The target was ribosomal silencing factor RsfS from Clostridia.

Target sequence: MIQTILADKKAKNIEIIDLEGKTILADRFVIATGTSVTHVKALAGEVEEMMKNNHQIMPDHIEGYHSGRWILLDYGDVVVHVFHAEERDFYSLEKLWRASRS

Starting nanobody, numbered sequentially along the chain: EVQLVESGGGLVQPGGSLRLSCVGSGRGFNDYYVGWYRQAPGQEPEFLARIRGSGRTKYADSVKGRFTISRDLAKSTVYLQMDYLKPEDTAVYYCNAVNLSLMEQAWGQGTQVTVSS

Co-folded model of the target and the binder:
Amino acid sequence: MIQTILADKKAKNIEIIDLEGKTILADRFVIATGTSVTHVKALAGEVEEMMKNNHQIMPDHIEGYHSGRWILLDYGDVVVHVFHAEERDFYSLEKLWRASRS
Amino acid sequence: EVQLVESGGGLVQPGGSLRLSCVGSGRGFNDYYVGWYRQAPGQEPEFLARIRGSGRTKYADSVKGRFTISRDLAKSTVYLQMDYLKPEDTAVYYCNAVNLSLMEQAWGQGTQVTVSS
Repeated sequence: MIQTILADKKAKNIEIIDLEGKTILADRFVIATGTSVTHVKALAGEVEEMMKNNHQIMPDHIEGYHSGRWILLDYGDVVVHVFHAEERDFYSLEKLWRASRS
Repeated sequence: EVQLVESGGGLVQPGGSLRLSCVGSGRGFNDYYVGWYRQAPGQEPEFLARIRGSGRTKYADSVKGRFTISRDLAKSTVYLQMDYLKPEDTAVYYCNAVNLSLMEQAWGQGTQVTVSS
């Protein structure tokens, strides 16, 4: 559902990382890329609006909204990350958190 | 720069209870993602429970109903209450905290819990 909202707003490189309920961070990361600061903010804003209006779900925490380069929406079991394209290549969240399995 | 100090481990009989504490120091600890893992010898670490600053909690199925995570924001402390302990719960228990930007994390040194007759 969140990925559908992001796709409808033309987010790039939408990925879901299933953390399998095995971490203190979340059950899933939903990661998407915006093409500009304005697009990143619009993507995050639409997720927040649709979750509130359609599901009555508010995020526990929002990080990075002011800058618009990496916005984090923490929904508890799901954490949504919206990156500016330039930041996506610099940070490898899936490598950082997936590689902890051994 | 958050540092974690764990306590409350020990030897307990099956069916007994222990309460583990994780005291955090450093700026912003009360907002960190915080939870508990355990690791028995020769096993991979197992997630147990997590708590958000909002109070939202989540438990692994293996401990649901027996373990309770809680926090005291005034004391910067996260607790793990462990009830109805079984020999299978024997492990080193670790507190873990990750900052809100997901860039830094801290681990405690671990506290041993041994459940034996």

All structures and binding effects here were model predictions, and experiments might show something different.

With N99->R in CDR3, the binder was predicted to grip the target better. N99 had made no consistent contact, whereas the longer, positively charged arginine formed a salt bridge with target E63, a likely source of the gain. Binder S54 also gained a hydrogen bond to target D60, and binder L100 shifted from target H61 to L25 and F29. This variant became the current lead.

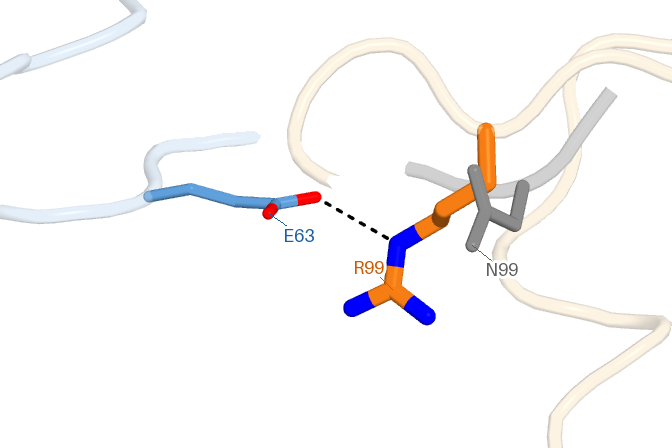
N99->R beside target E63, with the old side chain in gray, the new one in orange and target residues in blue. Throughout, dashed lines are the polar contacts of just the one model drawn; the text goes by what most predictions agree on, which may be fewer bonds.

With R52->Y in CDR2, the modelled hold on the target loosened sharply. R52 had formed a salt bridge with target D74 and hydrogen bonds to the backbone of target I24, L25 and G76. Tyrosine has neither the charge nor the array of donors to do this, which may explain why the binder could no longer be placed reliably. The mutation was dropped.

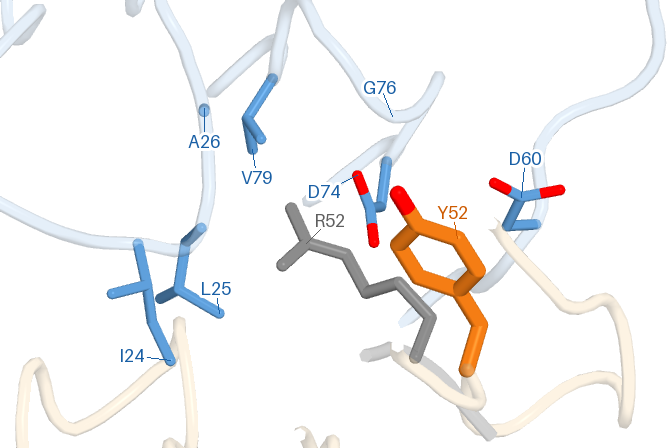
R52->Y among target I24, L25, D74 and G76.

Looked at Y33->S in CDR1 together with R52->S. Predicted call: greatly reduced binding. Y33 had rested against target L25 and hydrogen-bonded to D74, the aspartate that R52 also held. Two short serines probably left this patch unfilled, and no dependable complex emerged. The pair was discarded without showing how much each mutation cost.

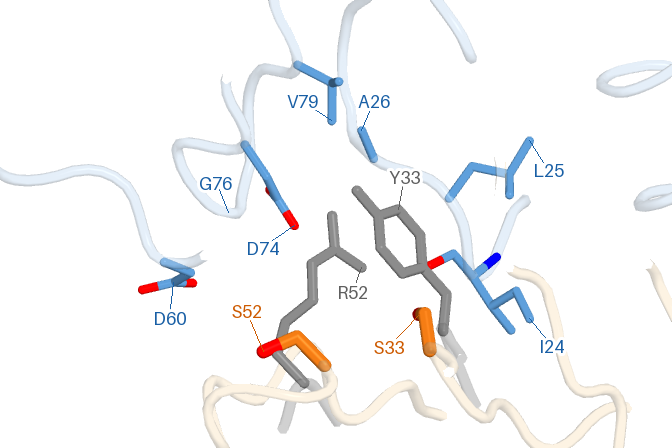
Y33->S and R52->S laid onto the earlier design's pose, near target I24, L25, D74 and G76.

With Y33->F and R52->Y, the binder was predicted to grip far worse, and its position on the target became uncertain. Both side chains were bulky this time, but phenylalanine lacked the hydroxyl that had bonded to target D74, and the salt bridge was again impossible. Since R52->Y alone had done similar damage, the variant said little about F33. Neither mutation was kept.

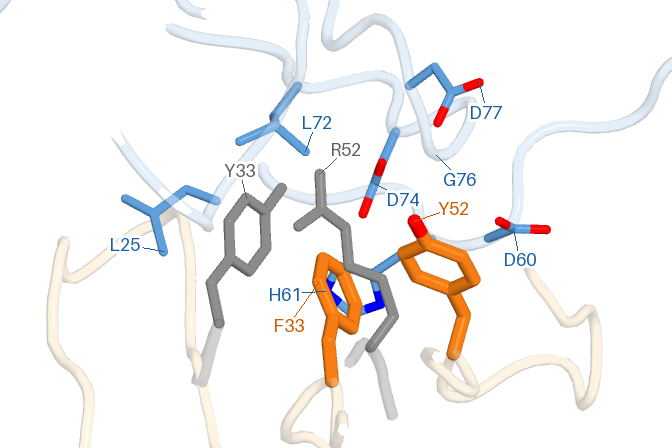
Y33->F and R52->Y near target L25, D74 and G76.

With V34->M in CDR1, the computed hold was essentially unchanged. Valine and methionine both only grazed target I24, so the longer side chain seemed to add nothing to the interface. The current lead kept V34.

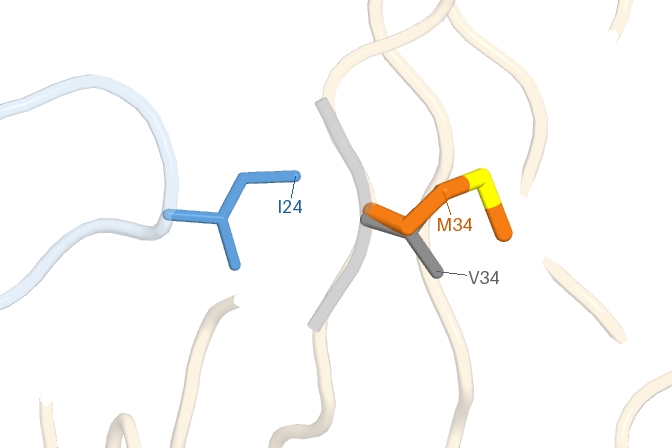
V34->M near target I24.

Looked at S101->R in CDR3. Predicted call: enhanced binding. The serine had hydrogen-bonded to target E63. Arginine made a salt bridge there instead, lay against target W70 and L72, and hydrogen-bonded to the W70 backbone. Its long stem and charged tip appeared well suited to strands that presented hydrophobic and acidic side chains together. The variant became the current lead, carrying R99 and R101.

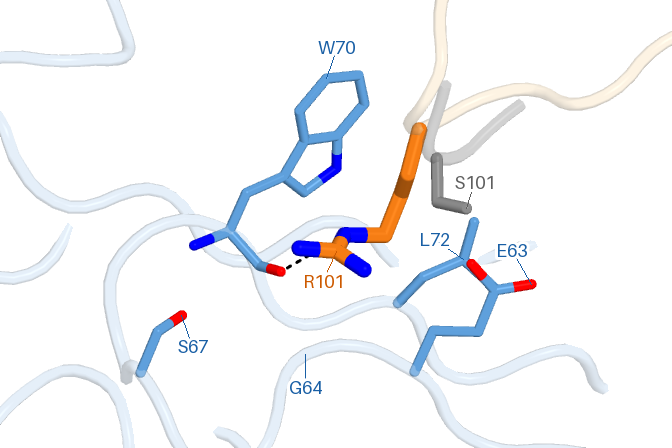
S101->R with target E63, W70 and L72.

With R52->L, the binder's predicted grip was much worse, and no trustworthy binding arrangement was found. Leucine could offer nonpolar surface, but nothing to the carboxylate of target D74 or the loop backbone that arginine had bonded to. As with tyrosine, losing those polar contacts was the likely cause. R52 stayed.

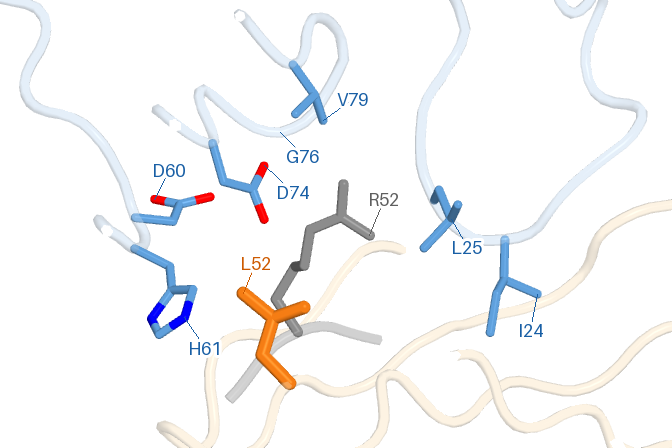
R52->L facing target I24, L25, D74 and G76.

With R99->K, the modelled hold stayed about the same. The salt bridge to target E63 faded to a marginal contact, while binder Y33 gained packing against target D74. That bridge was evidently dispensable by this stage, perhaps because R101 also engaged E63 and lysine preserved the local positive charge. The current lead retained R99.

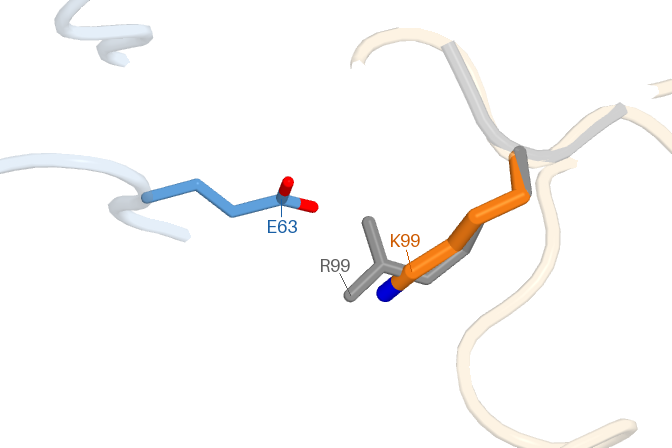
R99->K near target E63.

Looked at S54->V in CDR2 together with L100->R in CDR3. Predicted call: greatly reduced binding, with no reliable placement of the binder. S54 had hydrogen-bonded to target D60, which a valine side chain cannot do. L100 had sat among target L25, F29, L72 and W97, a hydrophobic setting where a charge would probably be costly. Either mutation could have been responsible, and both were dropped.

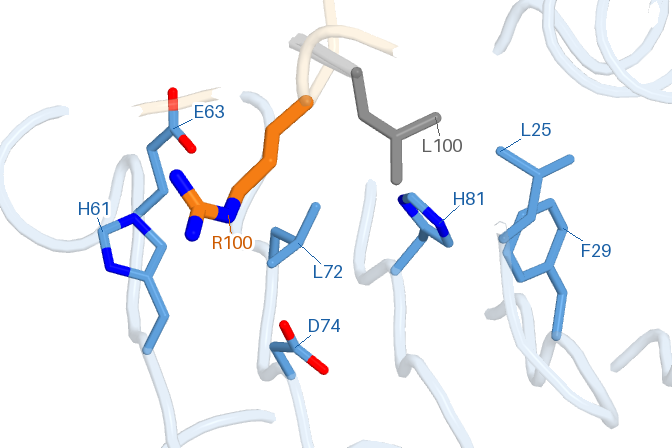
L100->R with target L25, F29, L72 and D74.

With L100->Y and L102->G in CDR3, the binder was predicted to grip better. Y100 gave up most of leucine's hydrophobic neighbours, lying against target H61, L72 and D74 and hydrogen-bonding to D74. Binder Y33 lost its own bond to that aspartate and gained contact with target I24. The backbone of binder N30 bonded to target H61, although binder D31 came close to the like charge of target E63.

L102 had held no lasting contact, and G102 just brushed target W70. Glycine may have let the loop settle differently, but the two mutations were not tested separately. Both entered the current lead.

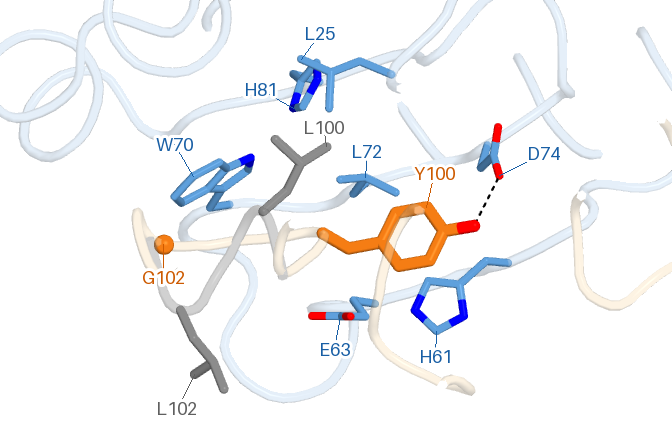
L100->Y and L102->G with target H61, W70, L72 and D74.

With D31->S in CDR1, the predicted hold was about unchanged. Serine replaced the close approach of two negative charges with a hydrogen bond to target E63. This looked favorable chemically, and the contacts did not explain why it brought no gain. D31 remained in the current lead.

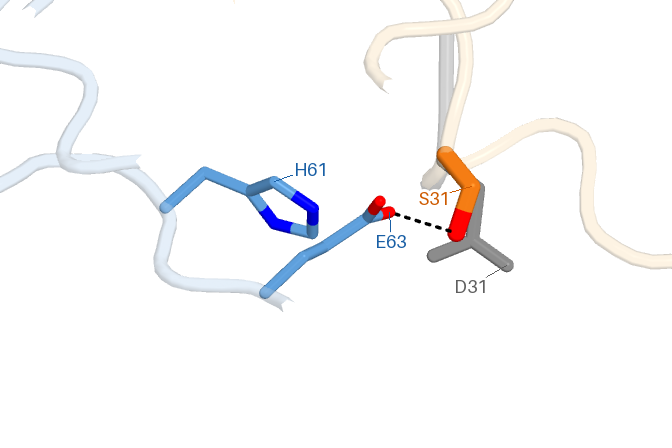
D31->S near target H61 and E63.

Looked at Y33->S on its own. Predicted call: greatly reduced binding. In the current lead, the ring of Y33 covered target I24, L25 and V79, and with serine the binder no longer docked convincingly. Y33 had already lost its hydrogen bond to target D74, so the damage probably came from removing hydrophobic bulk. The tyrosine was kept.

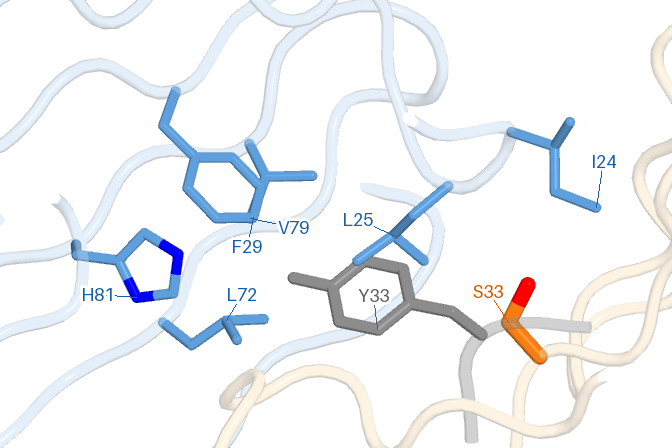
Y33->S beside target I24, L25 and V79.

With R56->K in CDR2, the binder was predicted to grip far worse. R56 had formed a salt bridge with target D60 and lain against G76. Lysine kept the charge, yet gave no credible complex. Unlike position 99, this site seemed to need arginine's reach or its flat guanidinium group, and R56 stayed.

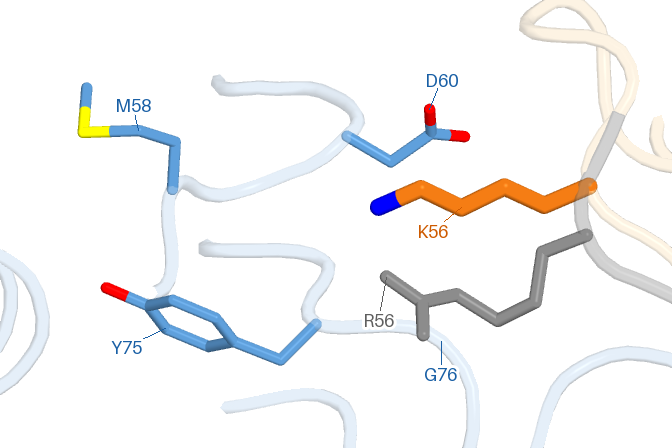
R56->K near target D60 and G76.

With R101->A and M103->A in CDR3, the computed hold loosened greatly. A101 lost arginine's salt bridge to target E63 and its contacts with W70, making a backbone hydrogen bond to target Y91 instead. M103 had leaned on target L96, whereas A103 only skimmed Y91 and L96. The bond from binder N30 to target H61 also disappeared. The earlier gain from R101 suggested that its removal mattered, though M103->A could have contributed. The variant was set aside.

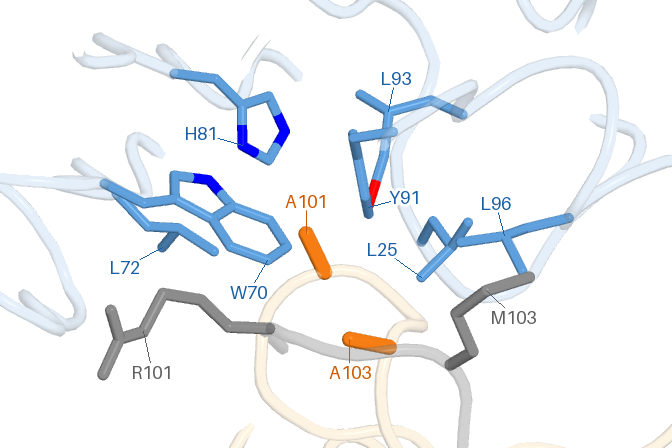
R101->A and M103->A with target W70, Y91 and L96.

Looked at D31->P together with Y100->F. Predicted call: reduced binding. P31 made no persistent contact, and the neighbouring N30 lost its backbone bond to target H61. F100, without the hydroxyl that had bonded to target D74, moved among target L25, F29, W70, L72, H81 and L93, while binder Y33 took that bond back. Broader hydrophobic contact did not make this a better variant, but proline's constraint on CDR1 may have been as much to blame as the missing hydroxyl. Neither mutation was carried forward.

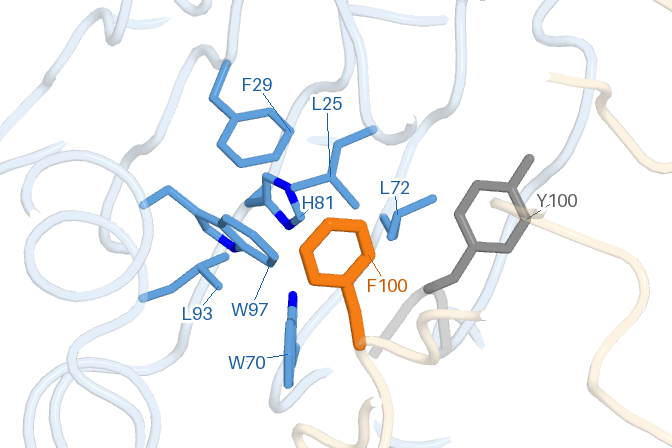
Y100->F among target L25, F29, W70, L72, H81 and L93.

With R50->S in CDR2 and V98->D in CDR3, the predicted grip was far worse, and the binder's placement became unreliable. R50 had bridged target D27 and D77, hydrogen-bonded to the T23 backbone and rested on I24 and A26, a span serine could hardly cover. V98 had touched target L25, a poor neighbour for a charged aspartate. Both mutations were plausible causes, and both were rejected.

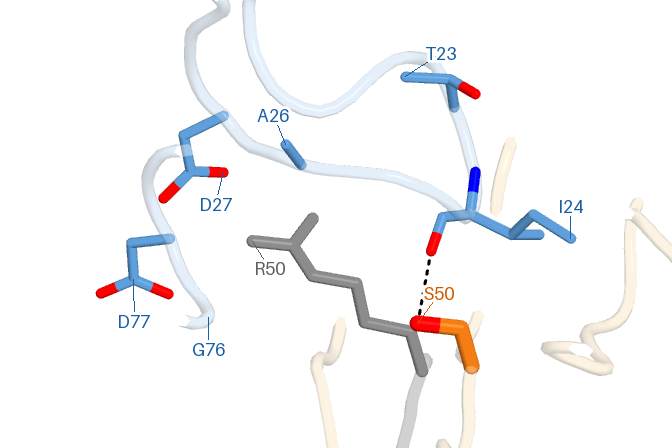
R50->S with target T23, I24, A26, D27 and D77.

With N30->S in CDR1 and A97->M in CDR3, the modelled hold tightened. S30 kept the backbone hydrogen bond to target H61, and M97, like alanine, had only slight contact with target I24. The contacts therefore did not explain the gain or show which mutation supplied it. The variant became the current lead.

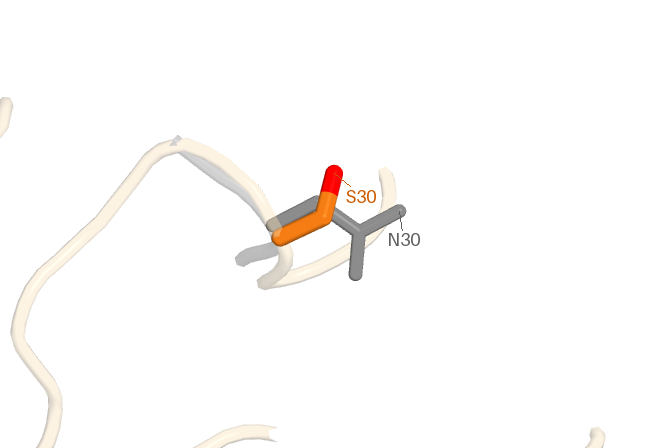
N30->S, with no target residue close enough to be drawn.

Looked at R52->N. Predicted call: greatly reduced binding. Asparagine can donate hydrogen bonds, but it is short and neutral, and was probably unable to link target D74 with the backbone of I24, L25 and G76 as arginine had. Once again no well-defined complex formed, and R52 was retained.

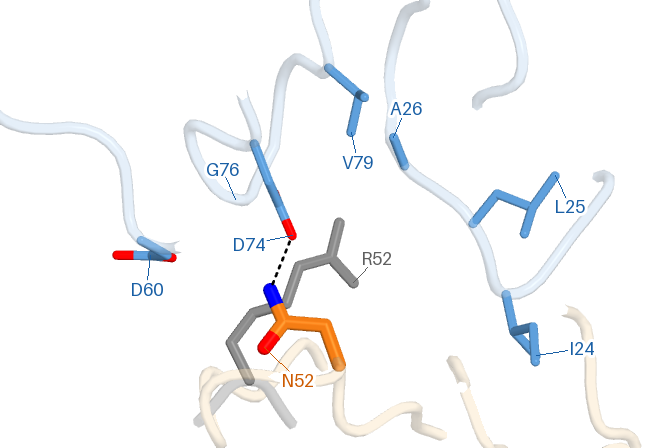
R52->N near target I24, L25, D60, D74 and G76.

The best design overall carried N30->S, A97->M, N99->R, L100->Y, S101->R and L102->G. It was predicted to bind far better than the starting nanobody, and its interface was modelled with confidence.

Final sequence: EVQLVESGGGLVQPGGSLRLSCVGSGRGFSDYYVGWYRQAPGQEPEFLARIRGSGRTKYADSVKGRFTISRDLAKSTVYLQMDYLKPEDTAVYYCNMVRYRGMEQAWGQGTQVTVSS

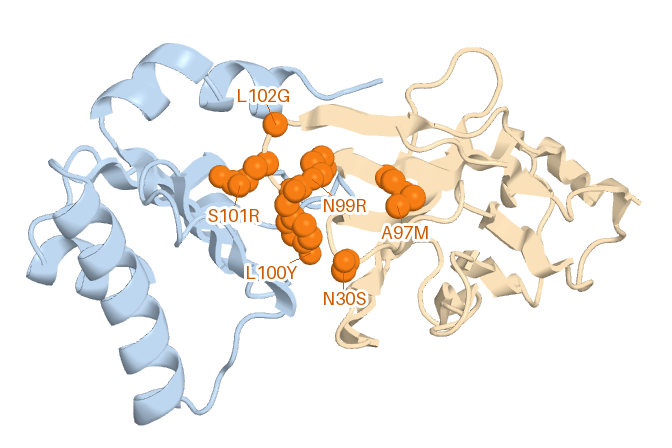
The whole final complex, with the target in pale blue, the binder in pale orange and the side chains that differed from the start as orange spheres.

The predictions favored a binder that met the target's acidic residues with arginines. The clearest case was binder R52, which joined target D74 to the surrounding loop backbone; every variant that replaced it fared far worse. Binder R56, at target D60, could not be exchanged even for lysine. Binder R101 suited the mixed surface of target E63, W70 and L72, while position 99 accepted either arginine or lysine. Binder R50 and K58 paired with target D27, and R50 also with D77, although neither was tested alone.

The predictions also favored hydrophobic cover for the target loop around I24 and L25. Binder Y33 appeared to need its bulk, and it was supported by V98 and by framework Y37 and F47, which were never mutated. Tyrosine at binder position 100, with a ring against target H61 and L72 and a hydroxyl for D74, and serine at 54, bonded to target D60, belonged to the best design, though their individual contributions were not isolated.

The changes to avoid, on these predictions, were replacing R52 or R56, shrinking Y33, and trimming R101 and M103 together. Placing charges against the hydrophobic patch around target L25 from binder positions 98 or 100 also looked risky, though this was seen only in paired mutations. Enlarging binder V34 or removing the charge of binder D31 with serine brought no predicted benefit.